The target was a ribbon-helix-helix domain-containing protein from Alphaproteobacteria: MLQKRSVNISGHATSISLEEEFWDQLKTIAKNKRLGLNDLIAEVDESRVGNLSSELRVFVLKDVLARL

The starting binder was a nanobody (VHH): EVQLVESGGGLVQAGGSLRLSCAASGFTFSRYAMGWYRQAPGKQRVVVASISSPGNTNYANSVKGRFTISRDNAKNTVYLQMNSLKPEDTAVYYCARISVFKFSGADSWGQGTQVTVSS

A model of the two together, with the target as the first chain:
């Protein structure tokens, strides 16, 4: 369920732990926006004010809600 | 103020080529992902190509192998080379500054340039 992945963002390895459902949504959002998954995560990371995993979960939530 | 100005559109026969340019100003160009969107008559505006800040590209399946997005950070310009053009490529093409926080995918748009491909 919870999956930890190491992602290289702007030259730094960053460990990210997200539930599989959130990883699946990030891949879907990246495809829909025509961005690579790592590029999508890097964009969220540049704008974050807190923990990256938490920011990614909120990002996914907001994108899903905009689609309803 | 963010400004994006497209050029290079026009009328071309099927199988032909066009190169679109987008001059950007009002922001730190090299730090942003950029994209080309298109809107055919009666259709929604859709992304056809993107280029990330470090230069990674992504394409809609319908244009892979025919279109090439590139950027020149020294000139604050993004390009779209369009080869093997088909009538279904007829659309207004928009340069965009990509924002993943916008549902549309972009927070700034150019005025658009018309591309018309005749059979």
């Amino acid at each position: 369920m919870l999956q930890k992945r190491s992602v290289n963002i702007s030259g730094h390895a960053t460990s990210i732990s997200l539930e599989e459902e959130f990883w699946d949504q990030l891949k879907t959002i990246a495809k829909n926006k025509r961005l690579g998954l790592n590029d999508l995560i890097a964009e969220v990371d540049e704008s974050r004010v807190g923990n990256l995993s938490s920011e990614l979960r909120v990002f996914v939530l907001k994108d899903v809600l905009a689609r309803l | 103020e963010v400004q994006l100005v497209e050029s290079g559109g026009g009328l071309v026969q099927a199988g032909g080529s066009l190169r679109l340019s987008c001059a950007a100003s009002g922001f730190t160009f090299s730090r942003y992902a950029m994209g080309w969107y298109r809107q055919a008559p009666g259709k929604q505006r859709v992304v056809v190509a993107s280029i990330s800040s470090p230069g990674n590209t992504n394409y809609a399946n319908s244009v892979k192998g025919r279109f090439t997005i590139s950027r020149d950070n020294a000139k604050n310009t993004v390009y779209l080379q369009m080869n093997s053009l088909k009538p279904e490529d007829t659309a207004v093409y928009y340069c965009a500054r990509i924002s993943v926080f916008k549902f549309s995918g972009a927070d700034s748009w150019g005025q658009g340039t018309q591309v018309t491909v005749s059979s």

The modelled site was mostly helical, with a loop at target residues Arg34 to Gly36. The nanobody's CDR2 met this loop and nearby Asp39, while its framework residue Val47 rested against Arg34. CDR1 reached the target's Glu46, and CDR3 covered a largely nonpolar patch around Leu40, Val44 and Phe59. Numbering runs sequentially along each chain, without an antibody scheme.

Every structure and effect on binding came from computational prediction, and none was measured. Each variant carried one nanobody mutation and was compared with the reference, the best design up to that point.

## Variant 1: Asn58

Glutamine went in place of Asn58, a CDR2 residue lying against the target's Arg34. This was predicted to destabilize the complex. No reliable pose emerged, so a poor fit for the extra methylene group remained a guess.

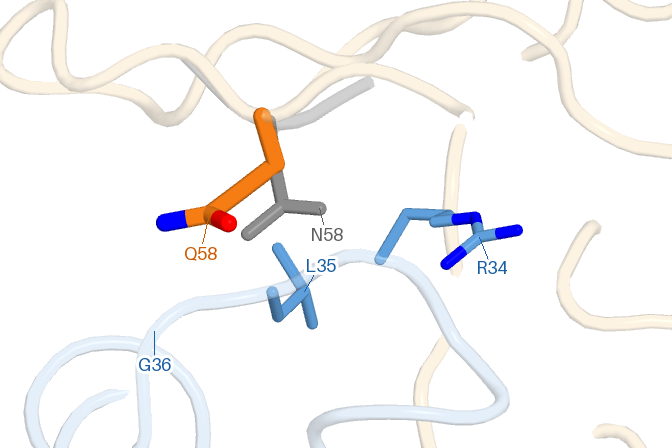
Glutamine (orange, new) in place of Asn58 (gray, old), with target residues Arg34, Leu35 and Gly36 in blue. Only one of the repeated predictions is pictured each time, with dashes for its possible hydrogen bonds; a bond that most other predictions lack is treated as absent in the text.

## Variant 2: Asn58

Isoleucine in place of Asn58 changed the same contact with the target's Arg34. The prediction was again a less stable complex. The binding geometry was uncertain, but a branched, nonpolar side chain may suit this loop less well than a small amide.

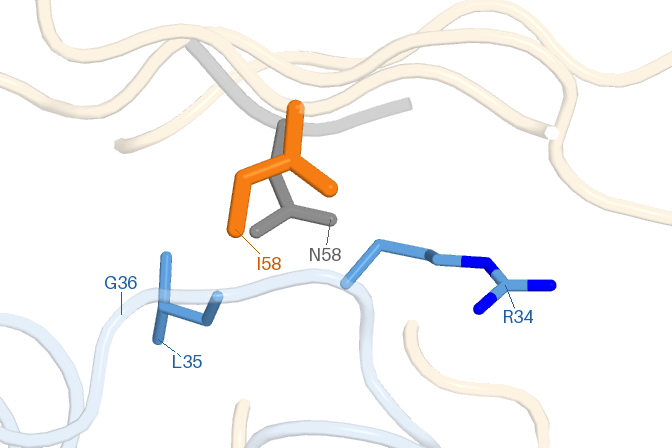
Isoleucine in place of Asn58, with target residues Arg34, Leu35 and Gly36.

## Variant 3: Asn56

Lysine was put in place of Asn56, which hydrogen-bonded from CDR2 to the target's Asp39. The mutation was predicted to destabilize the complex and gave no dependable pose. An opposite charge on a long, flexible chain apparently could not substitute for a short hydrogen-bond donor.

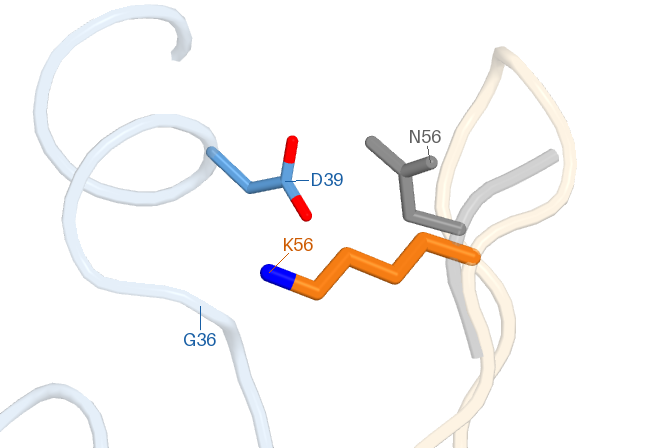
Lysine in place of Asn56, with target residues Gly36 and Asp39.

## Variant 4: Ser52

This variant had glycine in place of Ser52, another CDR2 residue that touched and hydrogen-bonded to the target's Asp39. Predicted stability fell. The nanobody could not be placed with confidence, though loss of the serine hydroxyl was a plausible cause.

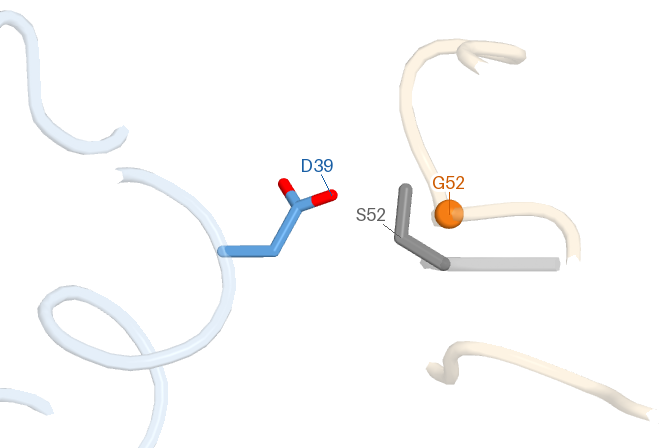
Glycine in place of Ser52, with the target's Asp39.

## Variant 5: Phe101

Tyrosine in place of Phe101 added a hydroxyl to a CDR3 ring that sat against the target's Val44, Ser47 and Phe59. It was predicted to destabilize the complex. Its contacts were unresolved, but a polar group at the ring's tip may have been costly to bury.

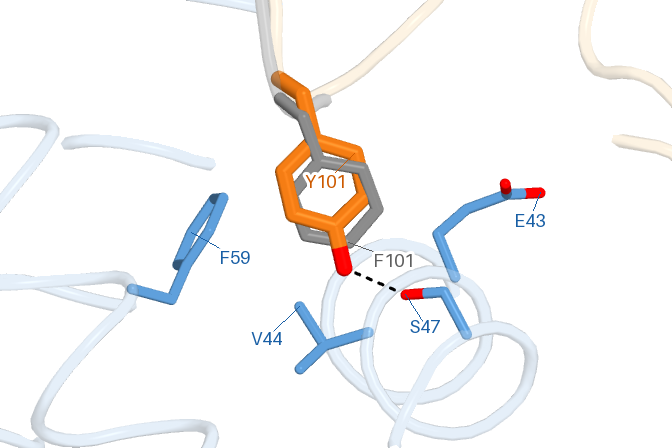
Tyrosine in place of Phe101, with target residues Glu43, Val44, Ser47 and Phe59.

## Variant 6: Arg31

In CDR1, lysine went in place of Arg31, which formed a salt bridge with the target's Glu46. Predicted stability was essentially unchanged, and the starting design remained the reference. Keeping the positive charge may have sufficed, although the pose was too uncertain to show a surviving bridge.

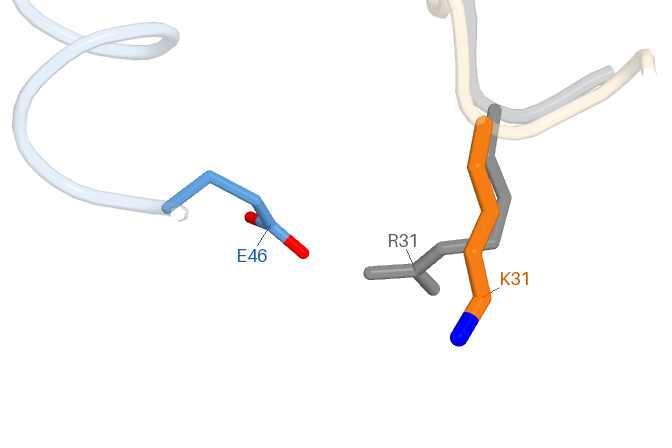
Lysine in place of Arg31, with the target's Glu46.

## Variant 7: Phe103

Histidine was tried in place of Phe103, a CDR3 residue resting on the target's Ala66. The mutation was predicted to be neutral and was not kept. Histidine only grazed the target's Lys33 and Ala66, suggesting that the phenyl contact had contributed little.

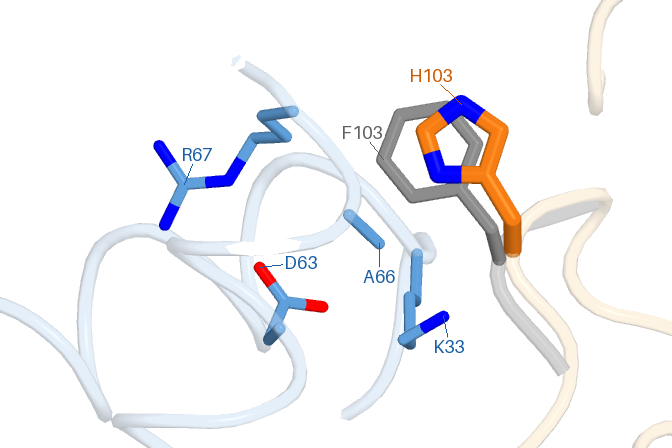
Histidine in place of Phe103, with target residues Lys33, Asp63, Ala66 and Arg67.

## Variant 8: Phe103

Proline in place of Phe103 removed the aromatic ring beside the target's Ala66. This was predicted to stabilize the complex, and the variant became the reference. Proline merely brushed the target's Lys33, so contacts did not explain the gain. Its restricted backbone may have steadied CDR3.

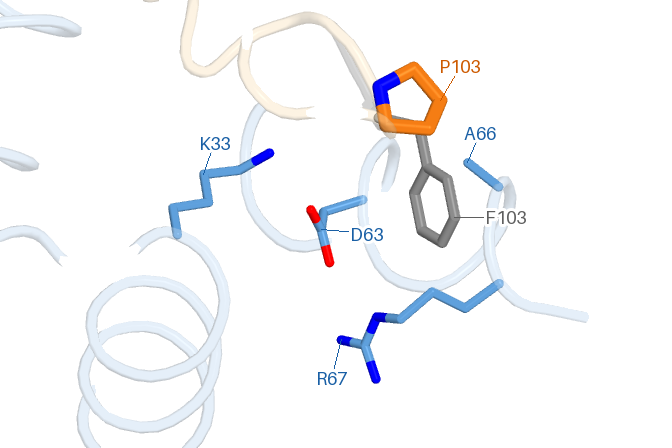
Proline in place of Phe103, with target residues Lys33, Asp63, Ala66 and Arg67.

## Variant 9: Phe101

Tryptophan in place of Phe101 enlarged the ring facing the target's Val44, Ser47 and Phe59. A more stable complex was predicted, and Trp101 joined Pro103 in the reference. The indole lay against the target's Phe59 and Lys62 and hydrogen-bonded to Ser47. It probably offered more nonpolar surface, which tyrosine's hydroxyl had not.

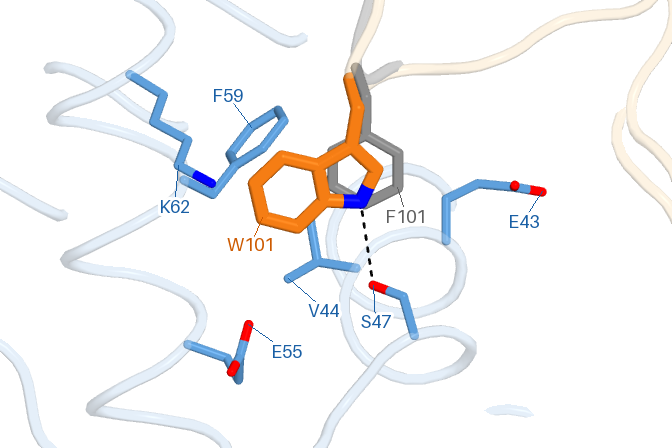
Tryptophan in place of Phe101, with target residues including Val44, Ser47, Phe59 and Lys62.

## Variant 10: Ser52

Asparagine went in place of Ser52, a hydrogen-bond partner of the target's Asp39. It was predicted to destabilize the complex strongly, and no trustworthy pose was obtained. Taken with the glycine result, this suggested that the position needed both a donor and a small side chain.

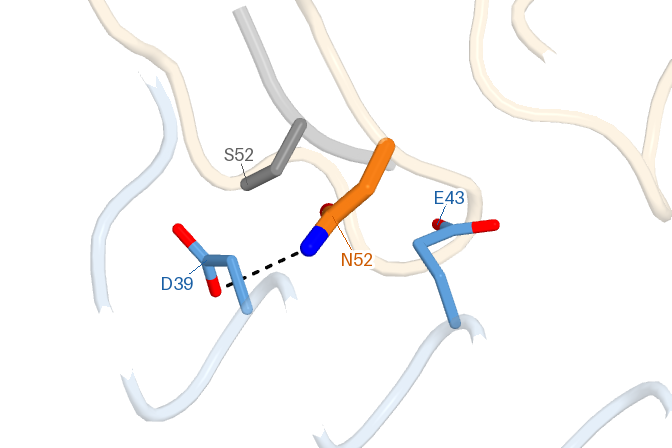
Asparagine in place of Ser52, with target residues Asp39 and Glu43.

## Variant 11: Lys102

Alanine in place of Lys102 shortened a CDR3 residue that made a backbone hydrogen bond to the target's Lys33. The computed effect was destabilizing. The bond persisted, leaving the loss unexplained by contacts. Lysine may have influenced loop shape or longer-range electrostatics.

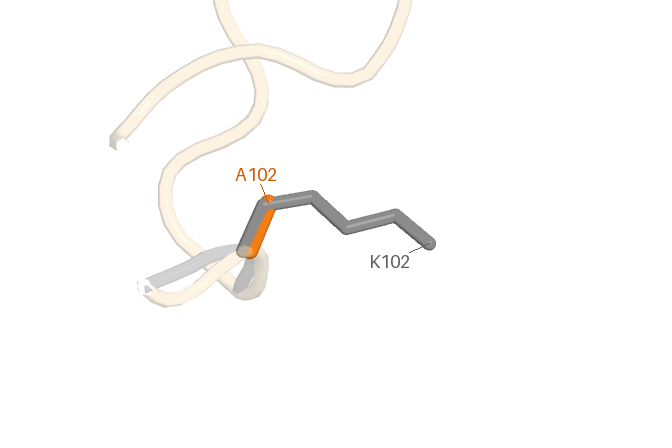
Alanine in place of Lys102, with no target residue near enough to draw.

## Variant 12: Pro54

Lysine was put in place of Pro54, a CDR2 residue in marginal contact with the target's Asp39. The complex was predicted to lose stability. Lysine skimmed the target's Ser10, and the nanobody's Ser52 lost its hydrogen bond to Asp39. Proline had probably shaped the turn that aligned this serine.

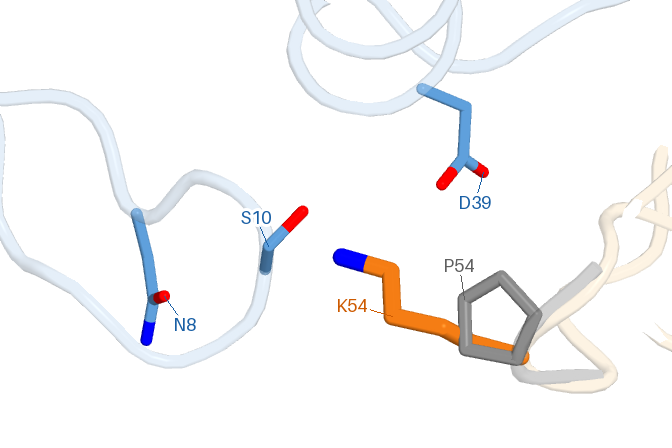
Lysine in place of Pro54, with target residues Asn8, Ser10 and Asp39.

## Variant 13: Ser99

This variant carried asparagine in place of Ser99, a CDR3 residue without consistent target contact. The mutation was predicted to stabilize the complex and entered the reference alongside Trp101 and Pro103. Asparagine had no lasting contact either, so an indirect effect on loop conformation was possible but not shown.

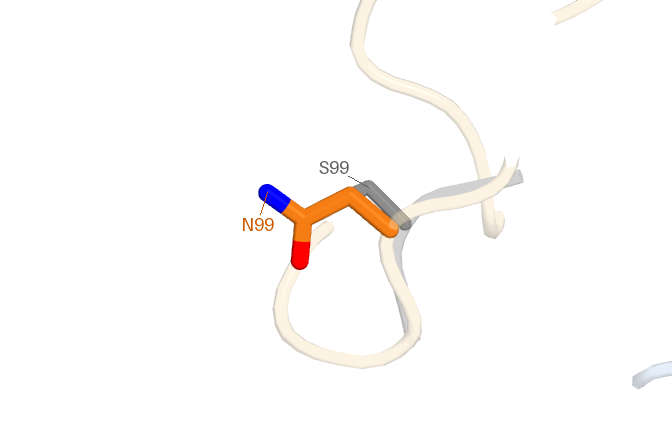
Asparagine in place of Ser99, with no target residue near enough to draw.

## Variant 14: Asn58

Tyrosine went in place of Asn58, which now touched the target's Arg34 and Leu35. Destabilization was predicted. Tyrosine kept both contacts, reached Gly36 and Asp39, and hydrogen-bonded to the latter, but the nanobody's Asn56 no longer packed against Asp39. The ring may have disturbed an arrangement worth more than its added contacts.

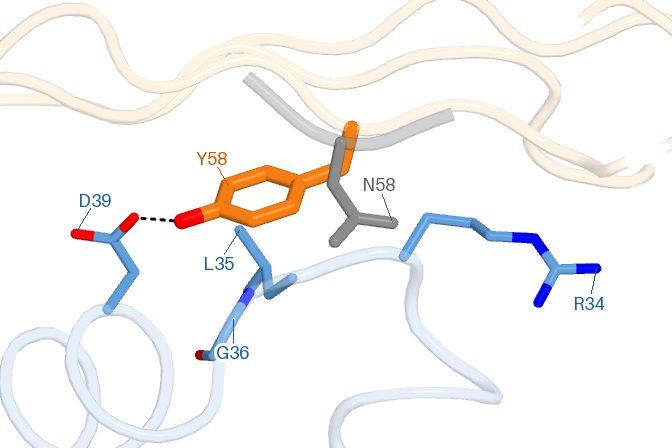
Tyrosine in place of Asn58, with target residues Arg34, Leu35, Gly36 and Asp39.

## Variant 15: Trp101

Lysine was tried in place of Trp101, which in this reference lay against the target's Val44, Phe59 and Lys62. A large drop in stability was predicted. Only the Phe59 contact remained. A narrow, charged chain probably covered the patch poorly and may have been repelled by Lys62.

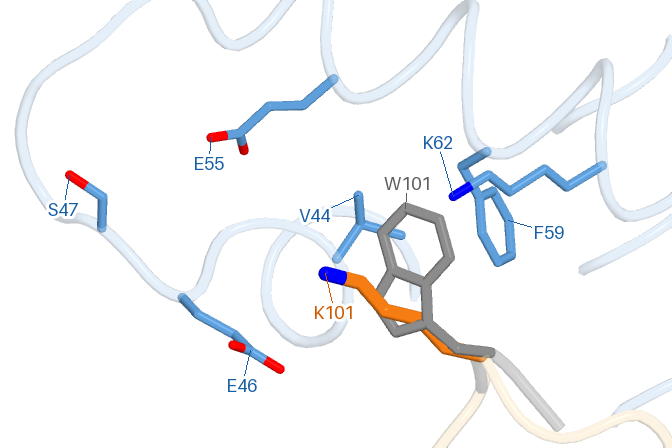
Lysine in place of Trp101, with target residues including Val44, Phe59 and Lys62.

## Variant 16: Val100

Lysine went in place of Val100, a CDR3 residue nestled among the target's Lys33, Leu40, Glu43 and Phe59, with a backbone hydrogen bond to Lys33. This was predicted to destabilize the complex severely. No credible pose resulted, but the snug, largely nonpolar site probably could not accommodate a long, charged side chain.

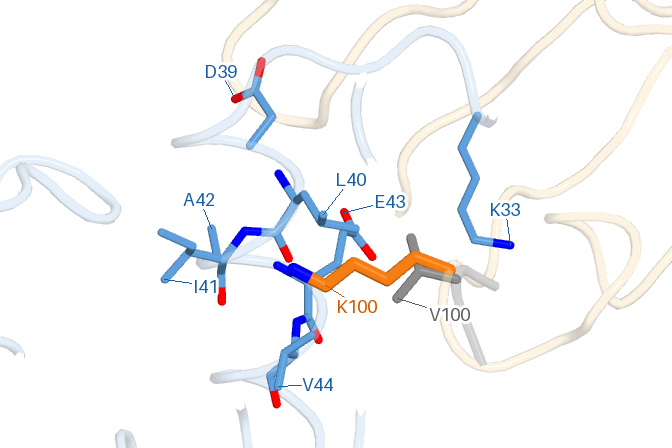
Lysine in place of Val100, laid onto the earlier design's pose, with target residues including Lys33, Leu40, Glu43 and Val44.

## Variant 17: Ile98

Methionine in place of Ile98 altered a CDR3 residue that lightly touched the target's Leu35 and Glu43. Predicted stability hardly moved, and isoleucine was retained. Methionine settled against Leu35, but the cost of ordering its flexible chain may have offset the closer contact.

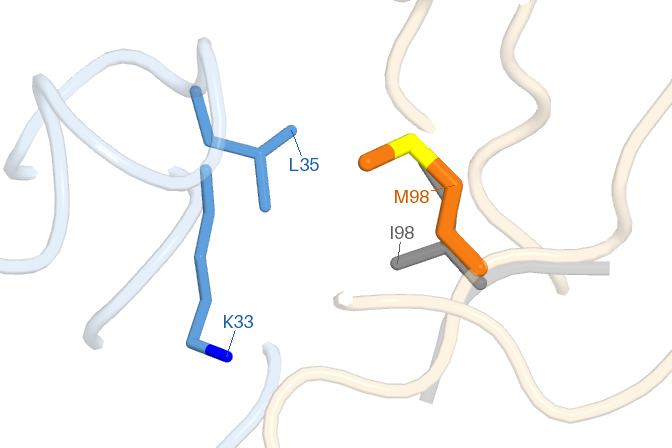
Methionine in place of Ile98, with target residues Lys33 and Leu35.

## Final design

The best design combined asparagine in place of Ser99, tryptophan in place of Phe101 and proline in place of Phe103: EVQLVESGGGLVQAGGSLRLSCAASGFTFSRYAMGWYRQAPGKQRVVVASISSPGNTNYANSVKGRFTISRDNAKNTVYLQMNSLKPEDTAVYYCARINVWKPSGADSWGQGTQVTVSS

Together, these CDR3 mutations were predicted to stabilize the complex greatly relative to the start. Confidence in the modelled interface was moderate.

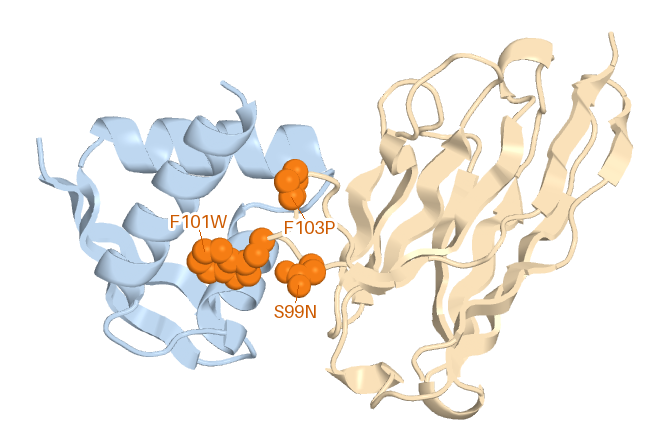
The whole final complex, with the target pale blue, the nanobody pale orange and the side chains that differ from the start as orange spheres.

## What the predictions favored

The predictions favored a compact hydrophobic residue at nanobody position 100 and a broad aromatic one at 101, covering the target's Leu40, Val44 and Phe59. Tryptophan did best at 101, probably through packing, since its hydrogen bond to the target's Ser47 was absent from the final model. The backbones of Val100 and Lys102 held the target's Lys33. Around them, Asn99 and Pro103 were preferred, perhaps for loop shape, and lysine outperformed alanine at 102.

In CDR2, the models favored small polar side chains: Ser52 and Asn56 bonding to the target's Asp39, likely supported by Pro54, and Asn58 against the target's Arg34 and Leu35. The nanobody's Ser50 bonded to the Arg34 backbone and Val47 touched the same residue, but neither was varied.

The changes most strongly disfavored were lysine at 100 or 101 and asparagine at 52. The predictions also argued against glycine at 52, lysine at 54 or 56, tyrosine at 101, and bulkier side chains at 58, even one that added contacts.